Fitting a nanobody to an FeS cluster biogenesis protein

This site mixes greasy and aromatic side chains with charged residues and polar backbone, so a binder has to cover nonpolar surface without stranding groups that need hydrogen bonds. The target is an FeS cluster biogenesis domain-containing protein from unclassified Bacillota, possibly a single domain of it.

Target sequence: MRITDNAKIVLQKVMLENERDCLWVGLQETCCGTSISVALAIAAEDDKVIEINGVPVIMQLEAVERADSIEIDEKDGQLFFNDTQAADCANCSH

Starting nanobody: QVQLVESGGGLVQVGGSLRLSCVVSGSGFETEDIGWYRQAPGKRREMVADINSDGDTLYAGSVKGRFTISRDNAKKTSYLQMNNVKPEDTGVYYCRLGNNIGYWGQGTQVTVSS

All structures and outcomes here are computed predictions, and none is a laboratory measurement. Numbering runs sequentially along each chain, without an antibody scheme, and every mutation is in the binder.

Initially, the binder's CDR3 loop lies along the target's Val38 to Leu40 and reaches Leu79 to Phe81, while its framework meets target residues including Gln28, Glu29 and Glu62. This sequence is the first working design.

Mutating tyrosine 103 to lysine, in CDR3, is predicted to weaken binding greatly. The tyrosine rests against the target's Val14, Asn18, Arg20 and Leu40, whereas the variant has no reliable placement. Lysine probably replaces the broad ring poorly and brings positive charge near Arg20.

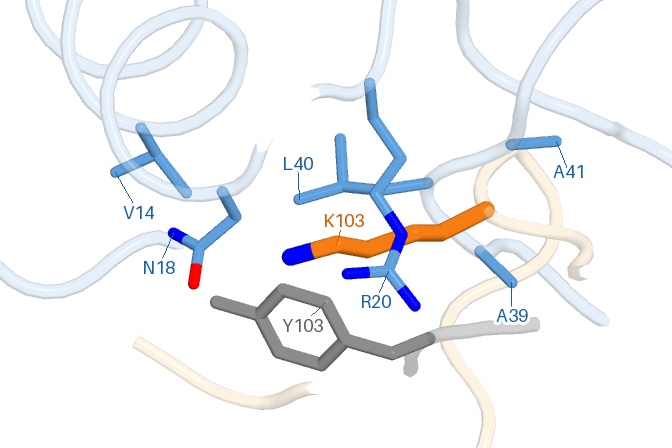
Tyrosine 103 to lysine, overlaid on the earlier pose near Val14, Asn18, Arg20 and Leu40, with the old side chain gray, the new one orange and target residues blue. Each close-up shows one of several predicted models, with close polar atoms joined by dashes; the text follows the consensus of the predictions, so the two can differ.

Bearing asparagine 100 to leucine and tyrosine 103 to tryptophan, both in CDR3, the binder is expected to bind much less strongly. No credible complex emerges. Leucine cannot reproduce the asparagine's hydrogen bond to the target's Phe81 backbone, and tryptophan may be too bulky, but either could be responsible.

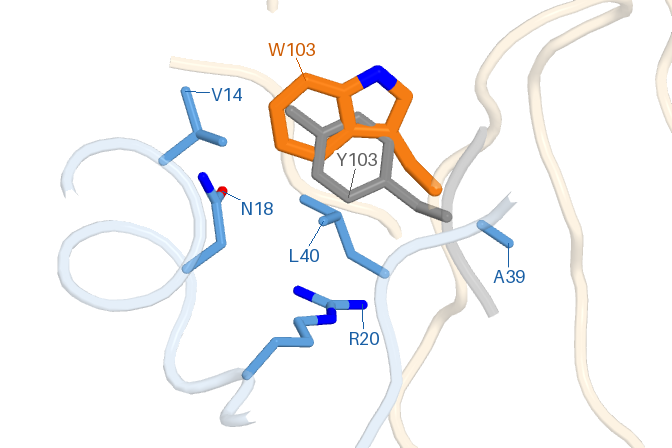
Tyrosine 103 to tryptophan near target Val14, Asn18, Arg20 and Leu40.

When isoleucine 101 to glutamine is introduced into CDR3, predicted binding is sharply weakened. The isoleucine nestles against the target's Val38, Leu79 and Phe80, while the variant's position is uncertain. A polar amide presumably suits this greasy patch badly.

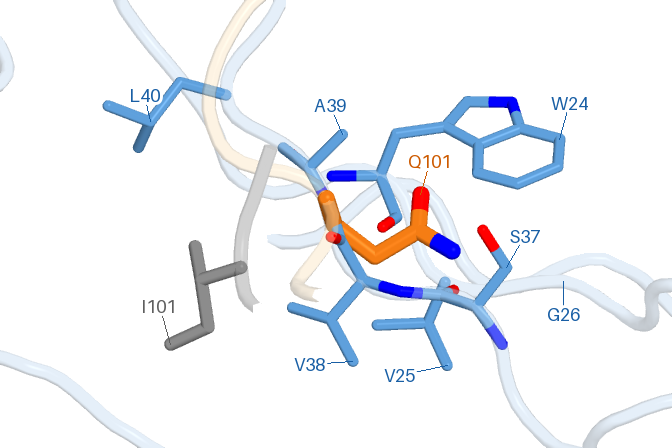
Isoleucine 101 to glutamine, overlaid on the earlier pose near target Ser37 to Leu40.

Changing tyrosine 103 to asparagine yields a far looser binder in the model, again without a dependable pose. Asparagine is neutral, which suggests that losing the ring's coverage of the target's Val14 and Leu40 is costly even without added charge.

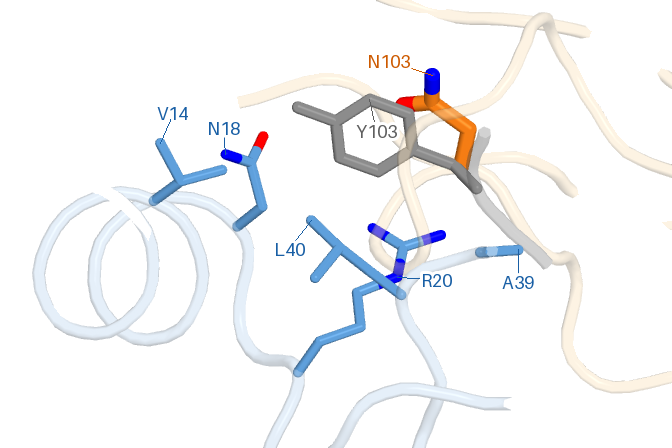
Tyrosine 103 to asparagine, overlaid on the earlier pose near target Val14, Asn18, Arg20 and Leu40.

Together, glutamate 32 to aspartate in CDR1 and asparagine 52 to aspartate in CDR2 strengthen predicted binding. Neither position touches the target consistently before or after, so direct contacts do not explain the gain, and neither mutation can claim it alone. Elsewhere, the binder's Arg44 settles against target Leu27 and Glu29, and its Arg45 pairs backbones with Glu29, while its Trp104 loses backbone hydrogen bonds. Both mutations enter the working design.

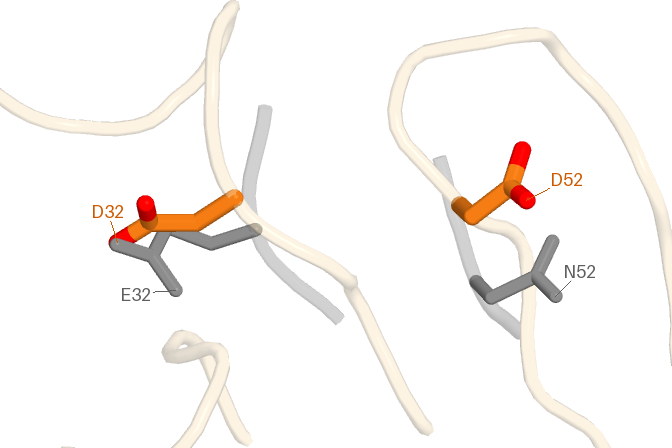
Glutamate 32 to aspartate and asparagine 52 to aspartate, with no target residue close enough to draw.

With leucine 58 to aspartate in CDR2, the binder is predicted to bind less strongly. In the working design, the leucine lies against the target's Cys92 and His94. Aspartate only grazes Cys92 and Ser93, probably being too short and polar to cover this loop.

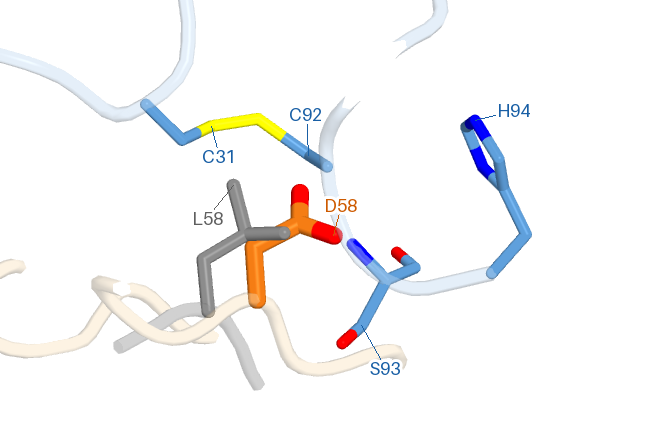
Leucine 58 to aspartate near target Cys31, Cys92, Ser93 and His94.

When leucine 58 to phenylalanine and isoleucine 101 to arginine are introduced together, computed binding falls steeply. The variant finds no convincing pose. Arginine at the target's nonpolar Val38, Leu79 and Phe80 is the likelier cause, given the glutamine result, though phenylalanine is never tested alone.

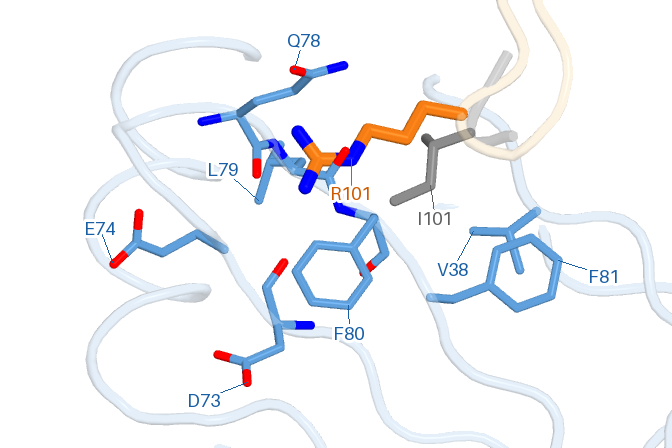
Isoleucine 101 to arginine, overlaid on the earlier pose near target Val38, Leu79, Phe80 and Phe81.

Combining leucine 58 to glycine with arginine 96 to lysine, in CDR3, gives a much looser predicted binder. Glycine gives up the packing against the target's Cys92 and His94. Lysine hydrogen-bonds to target Ser37 but drops the arginine's bond to the Val38 backbone. Both losses may contribute.

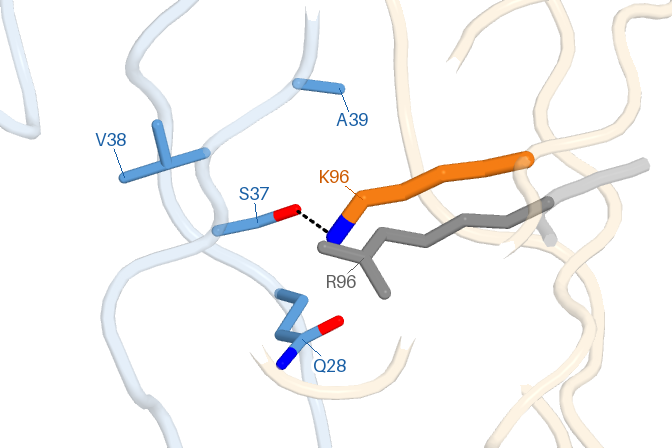
Arginine 96 to lysine near target Gln28, Ser37, Val38 and Ala39.

Mutating asparagine 100 to isoleucine greatly weakens modelled binding. Isoleucine still touches the target's Phe80 and Phe81 and adds Leu79, but the hydrogen bond to the Phe81 backbone disappears. Despite the aromatic neighbours, extra nonpolar contact apparently cannot replace that bond.

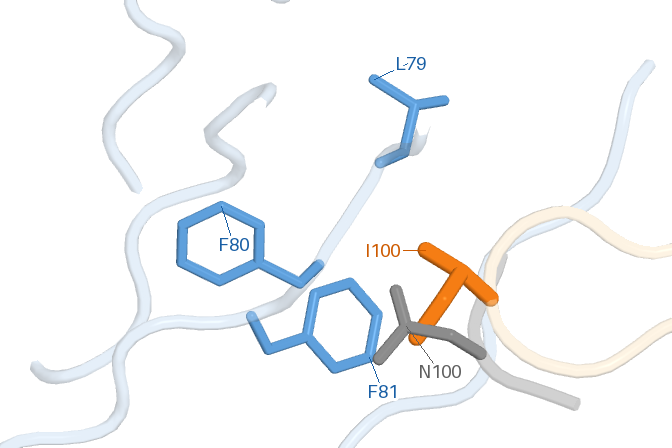
Asparagine 100 to isoleucine near target Leu79, Phe80 and Phe81.

Carrying aspartate 32 to histidine and asparagine 100 to glycine, the binder is expected to bind less strongly. Position 32 still has no lasting contact with the target. Glycine merely brushes the target's Val38 and Phe81, surrendering both the asparagine's packing and its hydrogen bond.

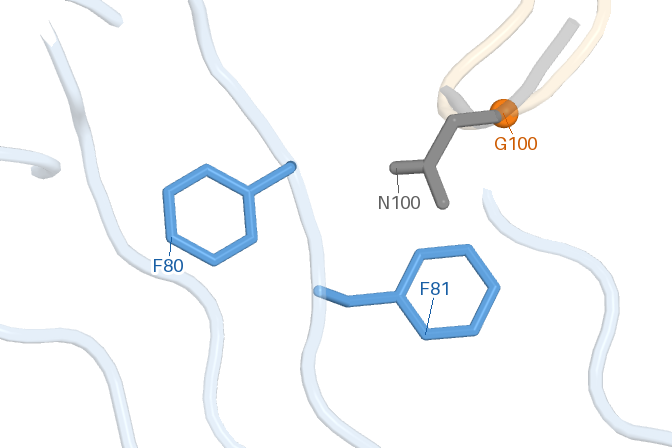
Asparagine 100 to glycine, in the double mutant, near target Phe80 and Phe81.

When asparagine 100 to glycine is introduced alone, predicted binding is also weakened. The same contacts with the target's Phe80 and Phe81 fade, so removing this side chain is enough to cause a loss without the histidine.

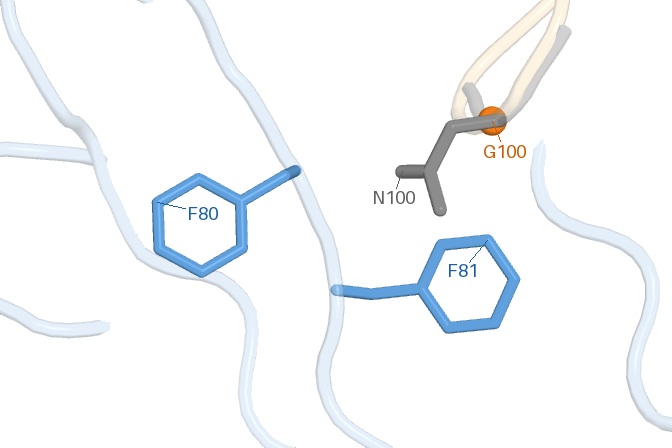
Asparagine 100 to glycine alone, near target Phe80 and Phe81.

Changing arginine 96 to leucine yields a looser binder in the prediction. Leucine has no side-chain donor for the target's Val38 backbone and makes only glancing contact with Ser37 and Ala39. The binder's backbone bonds to target Glu29 also go, and restored bonds from its Trp104 evidently do not compensate.

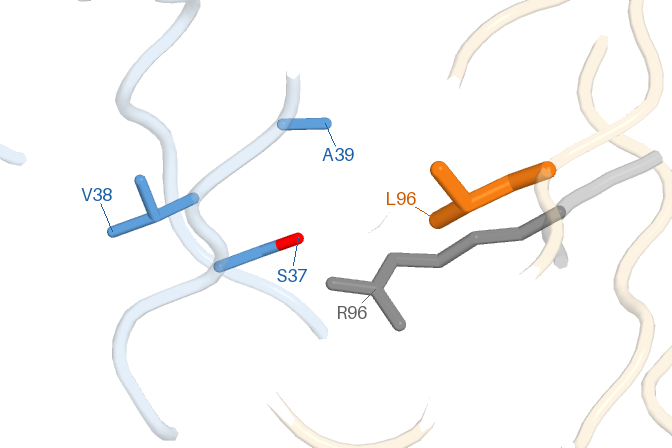
Arginine 96 to leucine near target Ser37, Val38 and Ala39.

Tyrosine 59 to glutamate in CDR2, with glycine 102 to proline in CDR3, is predicted to weaken binding severely. No trustworthy pose remains. The tyrosine only skims the target's Ser93, whereas the glycine pairs its backbone with target Val38 and Leu40. Proline lacks an amide hydrogen and probably disrupts that pairing, though the mutations are not separated.

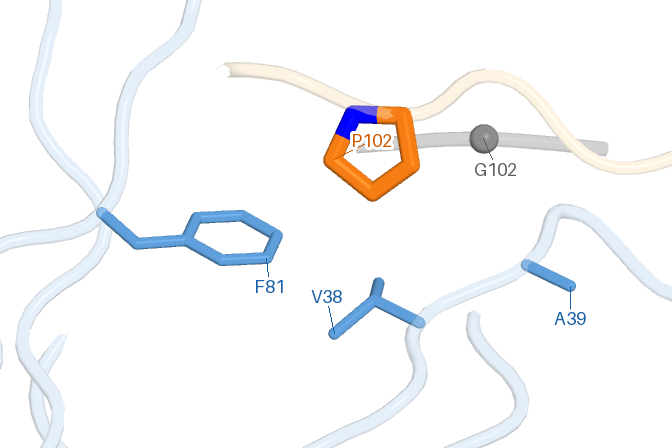
Glycine 102 to proline near target Val38, Ala39 and Phe81.

Bearing asparagine 100 to tryptophan, the binder binds far less strongly in the model. The indole spreads across the target's Val38, Leu79, Phe80 and Phe81, and the hydrogen bond moves from the backbone of Phe81 to that of Leu79. The pose shifts and framework contacts with target Leu27 to Glu29 are lost, suggesting that the ring fits only by displacing the binder.

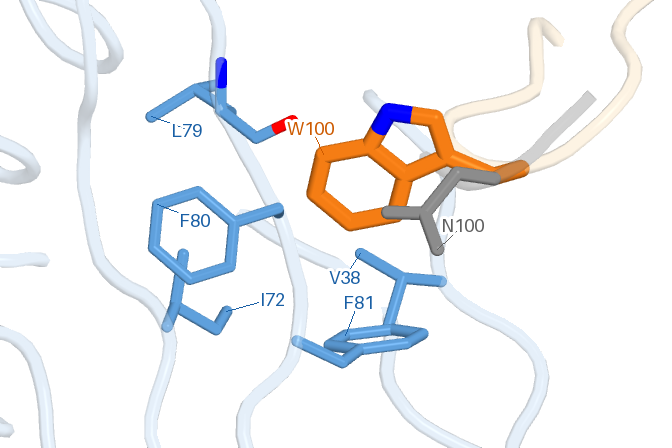
Asparagine 100 to tryptophan near target Val38, Ile72, Leu79, Phe80 and Phe81.

When asparagine 100 to aspartate is introduced, predicted binding improves. Aspartate keeps the packing against the target's Phe80 and Phe81 and the hydrogen bond to the Phe81 backbone, while the binder's Val2 gains contact with target Asn18. The similarly sized carboxylate may accept that bond more strongly, although the contacts alone do not establish this. The mutation joins the working design.

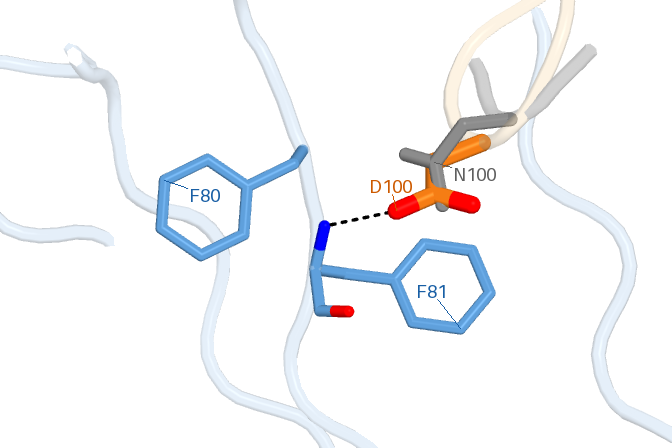
Asparagine 100 to aspartate near target Phe80 and Phe81.

Changing tyrosine 103 to arginine yields a much looser predicted binder. The tyrosine now hydrogen-bonds to the target's Asn18 and lies against Arg20 and Leu40, whereas the variant cannot be placed with confidence. Like lysine, arginine removes the ring and may be repelled by Arg20.

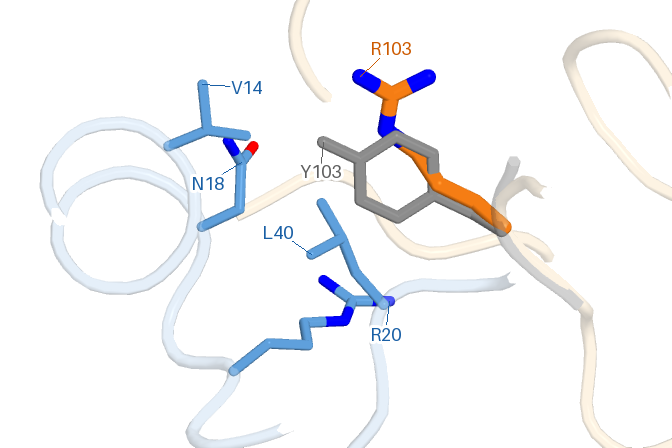
Tyrosine 103 to arginine, overlaid on the earlier pose near target Val14, Asn18, Arg20 and Leu40.

Leucine 58 to glutamine with glycine 102 to tryptophan leaves predicted binding essentially unchanged. Glutamine trades the leucine's current contacts, target Cys31 and Cys92, for His94. Tryptophan preserves the backbone pairing with target Val38 and Leu40 and adds packing on Ser37 and Ala39, but the binder's Arg96 and Asp100 lose their hydrogen bonds to the target. Gains and losses may cancel, and neither mutation is kept.

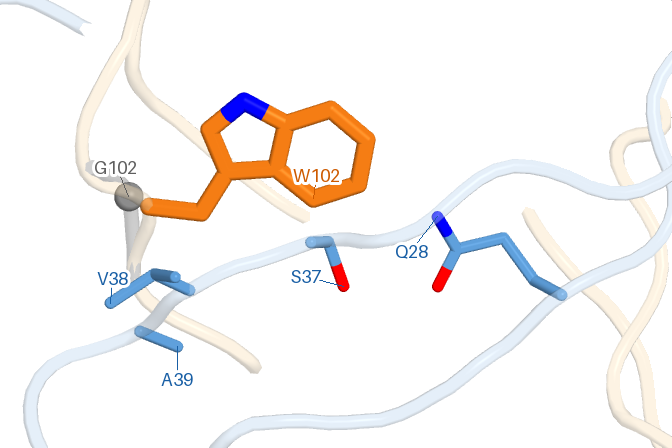
Glycine 102 to tryptophan near target Gln28, Ser37, Val38 and Ala39.

The best design overall carries glutamate 32 to aspartate, asparagine 52 to aspartate and asparagine 100 to aspartate. It is predicted to bind far better than the start, with a confidently modelled interface.

Final nanobody: QVQLVESGGGLVQVGGSLRLSCVVSGSGFETDDIGWYRQAPGKRREMVADIDSDGDTLYAGSVKGRFTISRDNAKKTSYLQMNNVKPEDTGVYYCRLGNDIGYWGQGTQVTVSS

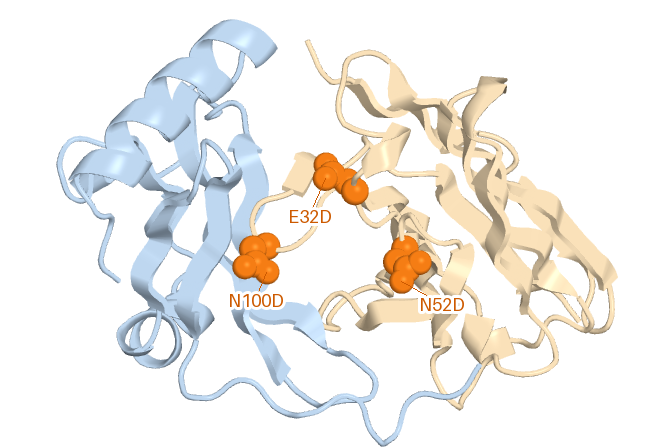
The final complex, with the target pale blue, the binder pale orange and the side chains that differ from the start as orange spheres.

The predictions favor an interface centered on the binder's CDR3. Position 100 wants a small hydrogen-bond acceptor for the target's Phe81 backbone, with aspartate best among those tried. Position 101 wants a nonpolar side chain such as isoleucine against target Val38, Leu79 and Phe80. Position 102 needs a backbone able to pair with target Val38 and Leu40, and may tolerate bulk. Tyrosine is favored at 103, against target Asn18, Arg20 and Leu40, and arginine at 96, bonding to target Ser37 and Val38.

Outside CDR3, the predictions favor keeping leucine 58 against the target's Cys92 loop, the framework contacts around target Glu29, and the aspartates at 32 and 52 as a pair. They argue against glycine or large hydrophobic residues at 100, polar or charged residues at 101, replacing the tyrosine at 103, leucine at 96, aspartate at 58 and, less certainly, proline at 102.